# Nanobody variants against shikimate kinase

Our target is shikimate kinase from Bacillaceae: MKSLFLIGFMGSGKTSVMVSLARKLGLPYIDTDKAIEEEQEQRIPAIFEEEGEAAFRKYESEILQKMPKLDTVIATGGGIVEKEKNREWLKRNGTIVYLHTSLQEINKRLAEDQSRPLWKRHDKTALYTSRLAKYEDAATVRVTTDFKTPEQIADEIIELIKKQQYG

Our starting nanobody, numbered sequentially along the chain, is: QLQLVESGGGLVQAGGSLRLSCTASGSPTIMGWFRQGPGKEREFVAYIYWRSGDTYYADSVKGRFTISRDNAKNTLYLQMNSLKSEDTAVYYCAAIIIYPDSEIVWGKGTRVTVSS

The predicted pose of the binder on its target:
Amino acid sequence: MKSLFLIGFMGSGKTSVMVSLARKLGLPYIDTDKAIEEEQEQRIPAIFEEEGEAAFRKYESEILQKMPKLDTVIATGGGIVEKEKNREWLKRNGTIVYLHTSLQEINKRLAEDQSRPLWKRHDKTALYTSRLAKYEDAATVRVTTDFKTPEQIADEIIELIKKQQYG
Amino acid sequence: QLQLVESGGGLVQAGGSLRLSCTASGSPTIMGWFRQGPGKEREFVAYIYWRSGDTYYADSVKGRFTISRDNAKNTLYLQMNSLKSEDTAVYYCAAIIIYPDSEIVWGKGTRVTVSS
Repeated sequence: MKSLFLIGFMGSGKTSVMVSLARKLGLPYIDTDKAIEEEQEQRIPAIFEEEGEAAFRKYESEILQKMPKLDTVIATGGGIVEKEKNREWLKRNGTIVYLHTSLQEINKRLAEDQSRPLWKRHDKTALYTSRLAKYEDAATVRVTTDFKTPEQIADEIIELIKKQQYG
Repeated sequence: QLQLVESGGGLVQAGGSLRLSCTASGSPTIMGWFRQGPGKEREFVAYIYWRSGDTYYADSVKGRFTISRDNAKNTLYLQMNSLKSEDTAVYYCAAIIIYPDSEIVWGKGTRVTVSS
């Protein structure tokens, strides 16, 4: 089967859903952010600090193009969709599952995070809105995550993929 | 092409231990173990990111199984302790090479039978 790529905003549960989905399908799984860290021997925060965002986006595009095109579940970073070339690569090479979490639920999850807020609410809303169109552009299928477990979301993904196969 | 050579399977009594080995001919990015029990779907057992040594386990084996590697020998290990009858399966080594082109390679499998 074509590899399944999970896309979505921060807090959408991509990693948890990836693990549940891969287990249910009996497939290997990869997190692209982890693969970047493995290749660069460096944590992503340190890459940003020492080399800057442009370097990270280059590594992100390079690692994406190396992902298995078959029989793998892949979780991507929230910003993977920013570059048009990444969206084009995804559409050409995988089944792209958009994990949609409403802005309301994102705000709730972030309000529960006891980390100091480092950004304004308007800045987050603008980022969410700008990326929404890019996720929709890249997506093969969409699943809402609000009030669902990773296992329930994985089951929905499997059903949606079967439905596309039949028709 | 990457080649995987597995060994270490066999018969063992419940509560016992086995160690599986898998030697890779190349330089993987991730290696892991999967298993398929009688009449069951293939399931994930354990992963290791080769360079960092970071590990991940299925819930059913946490605390009983340990995945490890020897970089110098290009060899993956699975130490299986406190074995149960439900651990009876064919165990497959898997490797993912991300560079130059990604590839998932499967071993032929090694049979583990846990007698009660």

Every structure and binding effect here is computed, and none is measured.

1. We begin with Y49R/R51S. Binder Tyr49 rests against target Lys34 and Glu38, while binder Arg51 hydrogen-bonds to Glu38 and Glu39 and forms a salt bridge with Glu41. With these mutations, predicted affinity falls sharply. No reliable pose emerges. Losing either the aromatic ring or the charge pair could be responsible.

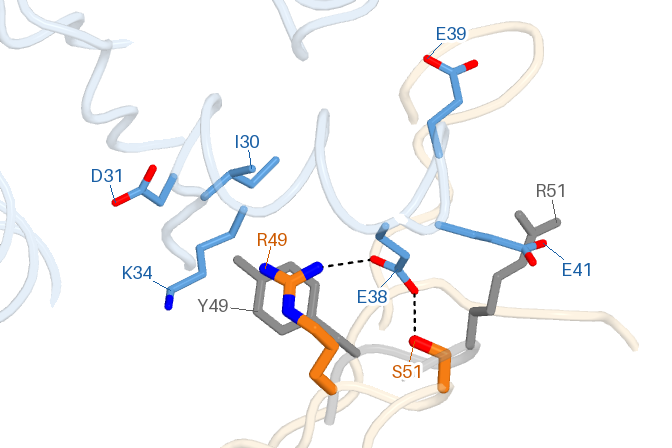
Y49R/R51S near target Lys34, Glu38 and Glu41, with old side chains gray, new ones orange and target residues blue. These views use one predicted model apiece and draw its polar contacts as dashes; the discussion ignores those that don't recur across predictions.

2. Next is D54S/I104L. Binder Asp54 pairs with target Lys34, and binder Ile104 lies against target Pro28. Swap in these mutations and we get a much weaker predicted binder, whose placement is uncertain. Serine cannot keep the salt bridge, a plausible cost, though leucine's different branching may also matter.

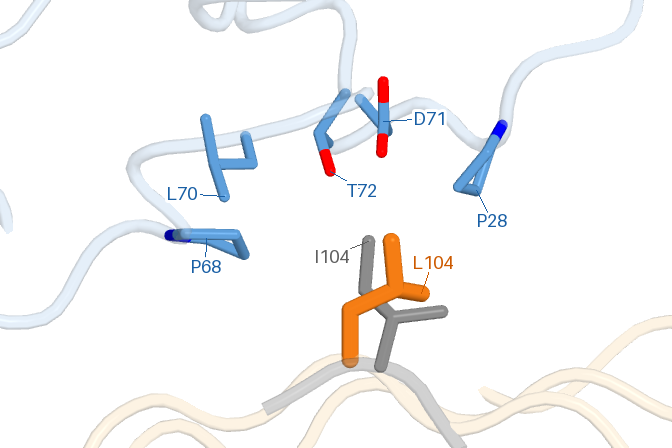
I104L beside target Pro28, Pro68 and Thr72.

3. Now take I98V/S102I. Binder Ile98 contacts target Lys66 and Met67, and binder Ser102 hydrogen-bonds to the Lys66 backbone. Computed target engagement is greatly reduced relative to the parent sequence, with no convincing complex. Valine shortens a hydrophobic side chain and isoleucine removes a hydroxyl, so either may loosen the hold around Lys66.

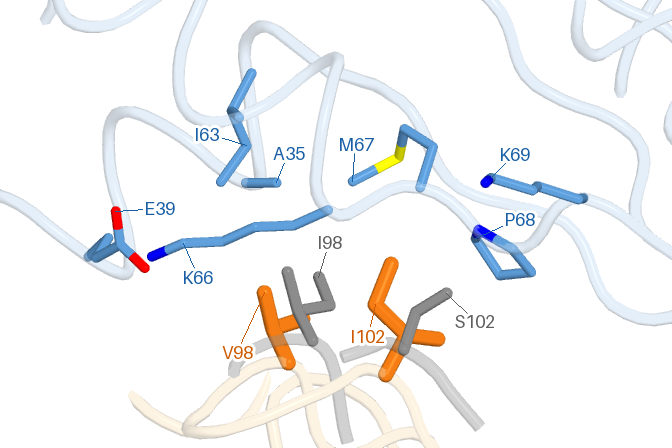
I98V/S102I with target Lys66, Met67 and Pro68.

4. T29K/S102Q changes binder Thr29, which only grazes target Glu38, and Ser102, which bonds to the backbone of target Lys66. The model suggests that affinity ends up far lower than before. It finds no dependable pose. Glutamine may be too long for serine's place, but we cannot separate its effect from the lysine's.

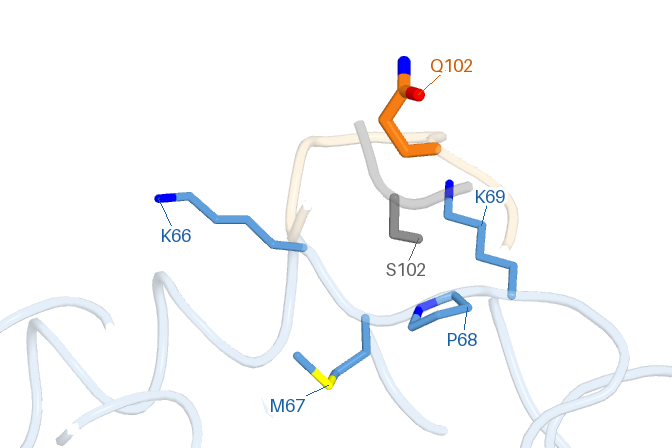
S102Q near target Lys66 and Pro68.

5. Consider Y49W/S102T. Binder Tyr49 leans on target Lys34 and Glu38, and Ser102 bonds to target Lys66. Predicted affinity stands above that of the parent sequence, so both mutations carry forward. Trp49 keeps tyrosine's contacts and adds target Ala35, while Thr102 keeps the hydrogen bond and adds target Pro68. Elsewhere, binder Ser52 bonds to Lys34, and binder Tyr99 reaches target Glu39 and Ile63. Both mutations preserve the old chemistry while adding nonpolar surface, and either may help.

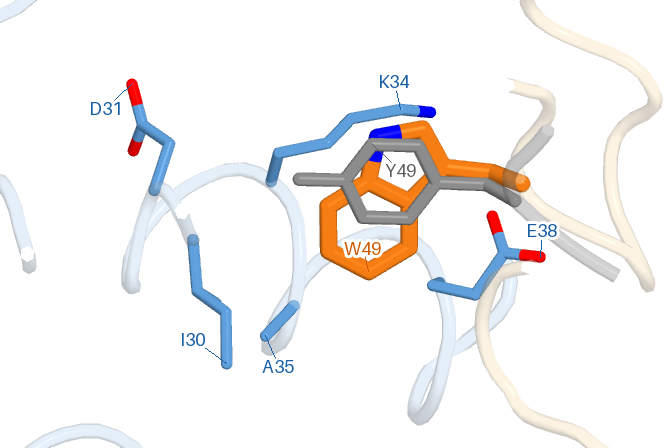
Y49W with target Lys34, Ala35 and Glu38.

6. I98V/Y99F alters binder Ile98, which touches target Lys66 and Met67, and Tyr99, which touches target Glu39, Ile63 and Lys66. So modified, the binder's computed affinity drops steeply. Val98 retains only Lys66, Phe99 has no stable contact, and binder Ser52 and Pro100 each lose a hydrogen bond. Trimming two neighbouring side chains probably leaves this loop poorly seated.

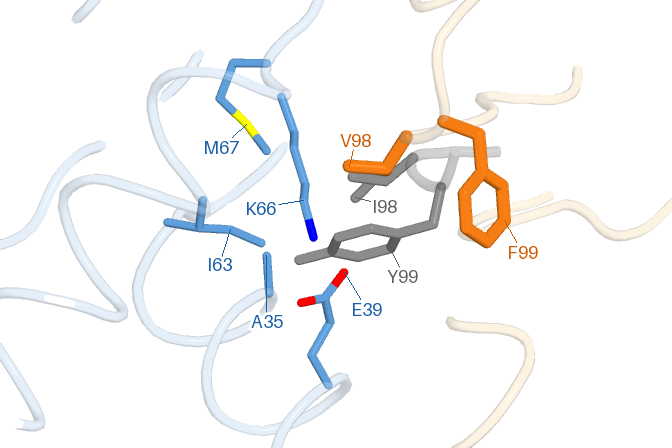
I98V/Y99F with target Glu39, Ile63, Lys66 and Met67.

7. Here is R51S alone. Binder Arg51 hydrogen-bonds to target Glu38 and now forms salt bridges with both Glu39 and Glu41. Put in serine and the binder is predicted to be far weaker. It has no trustworthy pose, which suggests that a short, neutral side chain cannot serve this acidic patch.

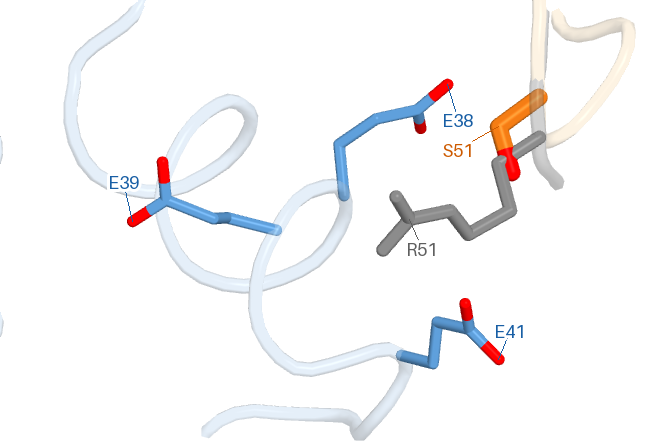
R51S beside target Glu38, Glu39 and Glu41.

8. We turn to I98L/P100E. Binder Ile98 sits against target Lys66 and Met67, and the backbone of binder Pro100 bonds to Lys66. Modelled engagement improves, and this candidate becomes the parent sequence. Leu98 keeps both contacts, Glu100 makes no lasting one, and binder Tyr99 loses its packing. Meanwhile, binder Trp49 and the binder's own Ile30 meet target Ile30. This mix of gains and losses does not clearly explain the improvement.

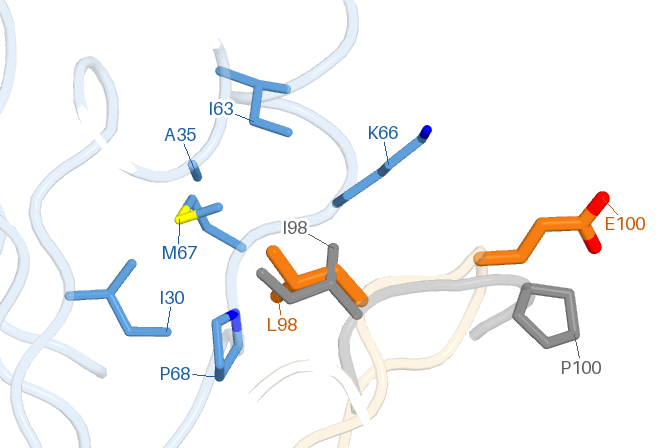
I98L/P100E near target Ile30, Lys66 and Met67.

9. T102G removes the binder side chain that bonds to the backbone of target Lys66 and touches Pro68. The model puts affinity higher than before, and we keep the glycine. Gly102 bonds to Lys66 backbone to backbone, and binder Leu98 and Ile104 now reach Pro68, although the two contacts just gained with target Ile30 disappear. Glycine's small size and flexibility may let the loop settle closer.

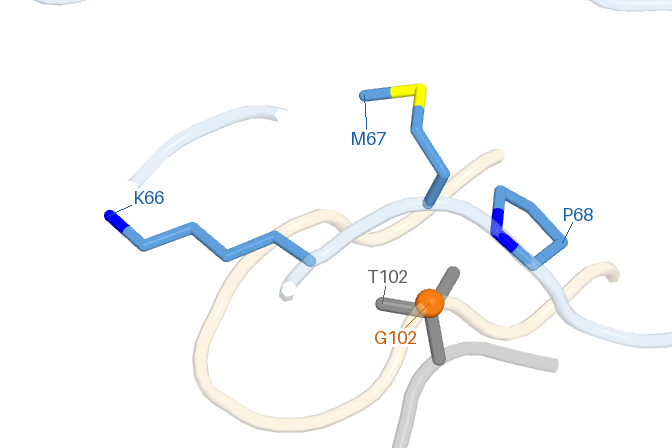
T102G with target Lys66, Met67 and Pro68.

10. W49R replaces the binder ring covering target Lys34, Ala35 and Glu38. Expected affinity stands far below that of the parent sequence, and no pose is convincing. Arginine might in principle pair with Glu38, but it gives up a broad aromatic face and may be repelled by Lys34.

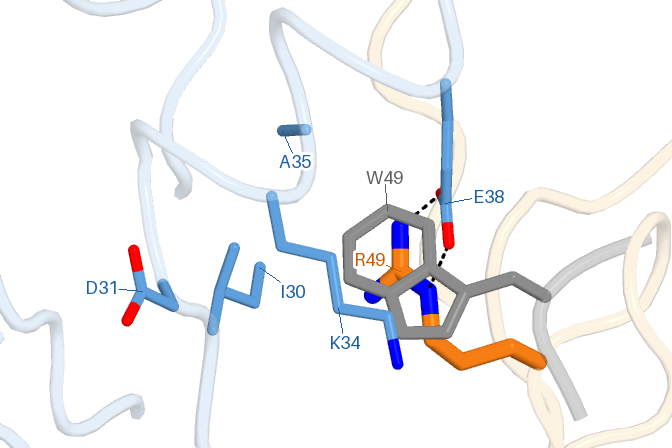
W49R beside target Lys34, Ala35 and Glu38.

11. In R51K/G102S, we change binder Arg51, which engages target Glu38, Glu39 and Glu41, and Gly102, which bonds to target Lys66. Through this change, predicted affinity holds about steady, and the parent sequence stays. Lys51 keeps the Glu41 salt bridge, suggesting that a long, positive side chain is what counts. Ser102 bonds to Lys66 and touches target Pro68 in place of binder Leu98 and Ile104.

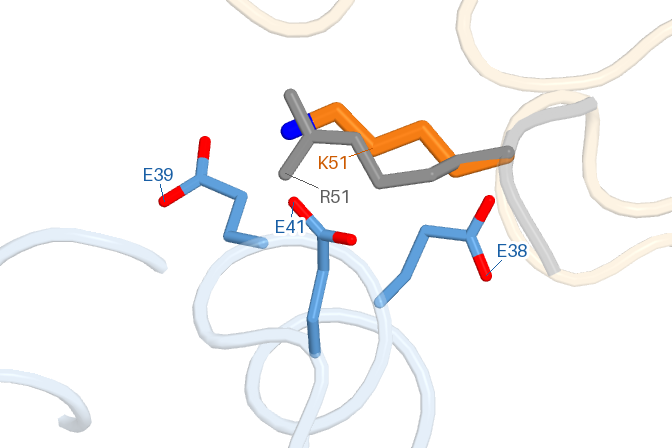
R51K near target Glu38, Glu39 and Glu41.

12. Next comes L98R/E100R. Binder Leu98 nestles against target Lys66, Met67 and Pro68, while Glu100 only brushes target Gln65 and Lys66. Swap in two arginines and the modelled binder ends up much weaker. Arg98 has no stable contact, Arg100 stays marginal, and the pose shifts, separating binder Phe34 from target Leu27 and binder Phe44 from target Tyr29. Lost hydrophobic packing and added positive charge near Lys66 are both plausible causes.

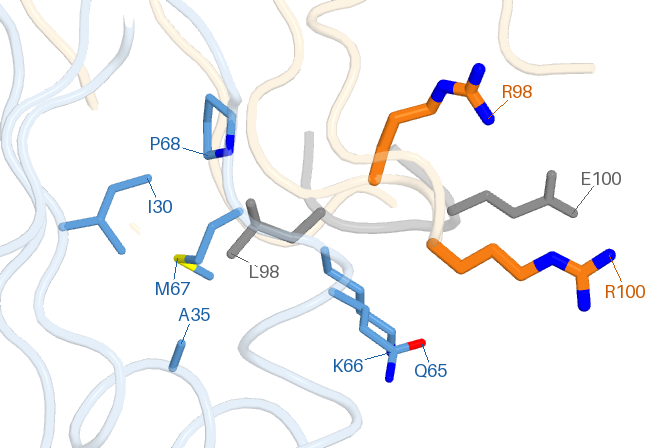
L98R/E100R with target Gln65, Lys66, Met67 and Pro68.

13. Y99F/E103H involves binder Tyr99, now scarcely touching target Lys66, and Glu103, which skims target Pro68. Computed engagement is comparable to that of the parent sequence, which we retain. Phe99 finds no steady partner, His103 remains peripheral, and binder Ile104 loses Pro68. Both mutated positions seem to contribute little in this background.

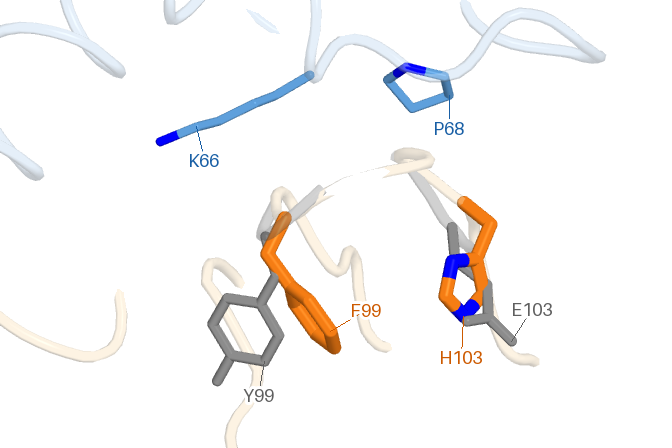
Y99F/E103H near target Lys66 and Pro68.

14. I104W enlarges a binder residue that contacts target Pro28, Pro68 and Thr72. The model leaves affinity roughly where it was, so the parent sequence is unchanged. Trp104 lies against target Pro28 and Ile30 and hydrogen-bonds to Thr72, but binder Arg51 loses contacts with target Glu38 and Glu39. The gains and losses may cancel.

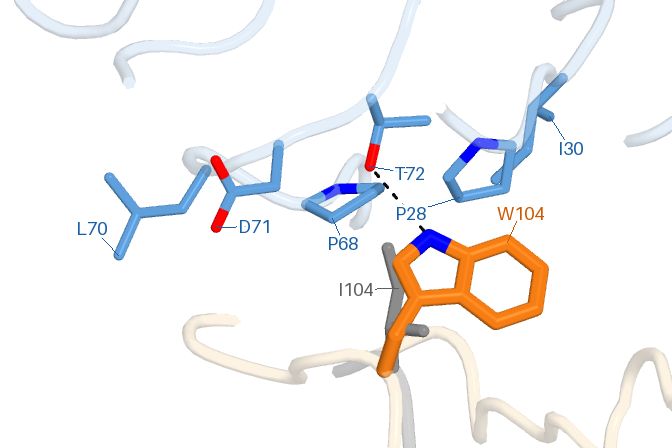
I104W with target Pro28, Ile30, Pro68 and Thr72.

15. Now consider W49D/I96M. Binder Trp49 spans target Lys34, Ala35 and Glu38, and Ile96 meets target Ile30. Predicted affinity stands far below the parent's, with no reliable placement. Aspartate removes the ring and puts negative charge near Glu38, a likely penalty, although methionine may contribute too.

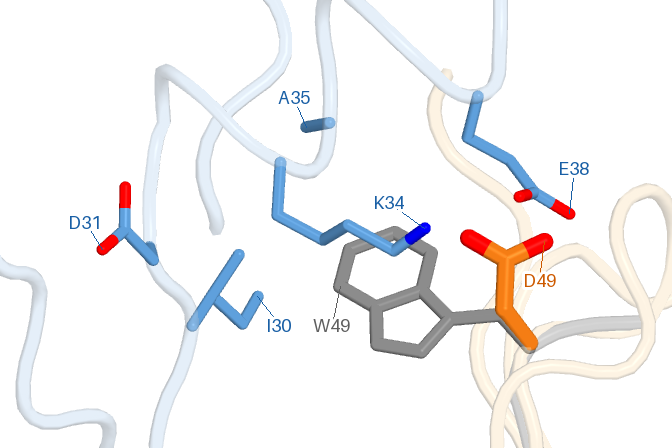
W49D, laid onto the parent's pose, with target Lys34, Ala35 and Glu38.

16. E100D/G102M changes binder Glu100, at the fringe of target Gln65 and Lys66, and Gly102, whose backbone bonds to Lys66. With this pair, computed affinity falls a long way. Neither new residue keeps a steady contact, and binder Leu98 and Ile104 lose target Pro68. Methionine is probably too bulky for the close approach, though its effect is not isolated.

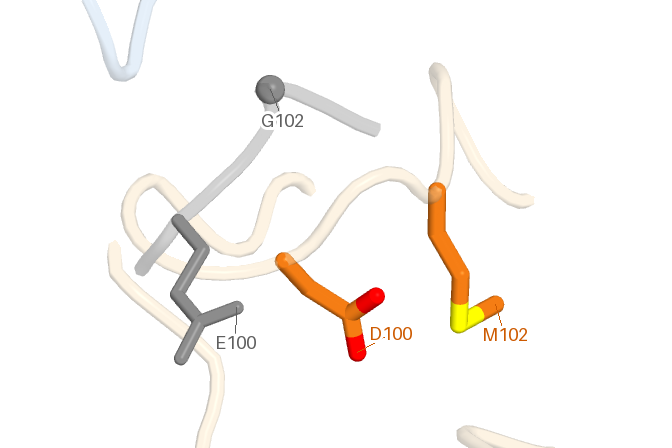
E100D/G102M, with the parent binder laid onto the new pose.

The best design overall is candidate 9, which carries Y49W/I98L/P100E/S102G and is predicted to bind far better than the start, with a confidently modelled interface: QLQLVESGGGLVQAGGSLRLSCTASGSPTIMGWFRQGPGKEREFVAYIWWRSGDTYYADSVKGRFTISRDNAKNTLYLQMNSLKSEDTAVYYCAAIILYEDGEIVWGKGTRVTVSS

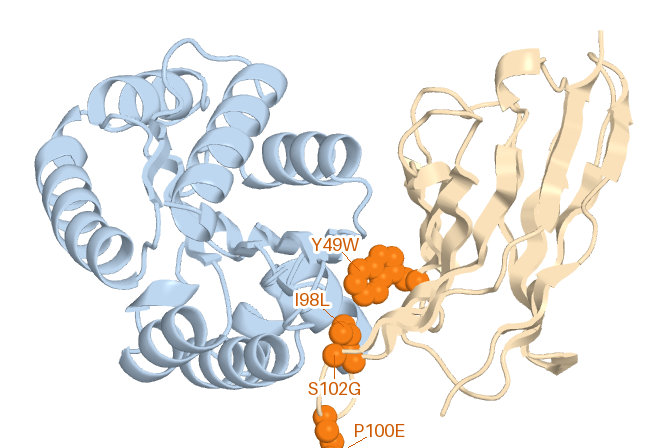
The whole final complex, with the target pale blue, the binder pale orange and side chains that differ from the start as orange spheres.

So what does this target want? Along its helix bearing Lys34 and Glu38, the predictions favor a large aromatic residue at binder position 49, and arginine or lysine at 51 to reach the nearby Glu41. Around target Lys66 to Pro68, they favor a hydrophobic residue such as leucine at 98, and a small residue at 102 that can hydrogen-bond to the backbone, with glycine ahead of threonine.

The favored designs also keep binder Ser52 bonded to target Glu38, Asp54 paired with target Lys34, and Ile96 on target Ile30. Binder Phe34, Phe44, Tyr47 and Trp106, never varied here, cover target Leu27 to Tyr29, and either isoleucine or tryptophan at 104 suits target Pro28.

The predictions argue most directly against arginine at 49 and serine at 51. Paired mutations also caution against aspartate at 49, serine at 54, valine or arginine at 98, and anything larger than threonine at 102.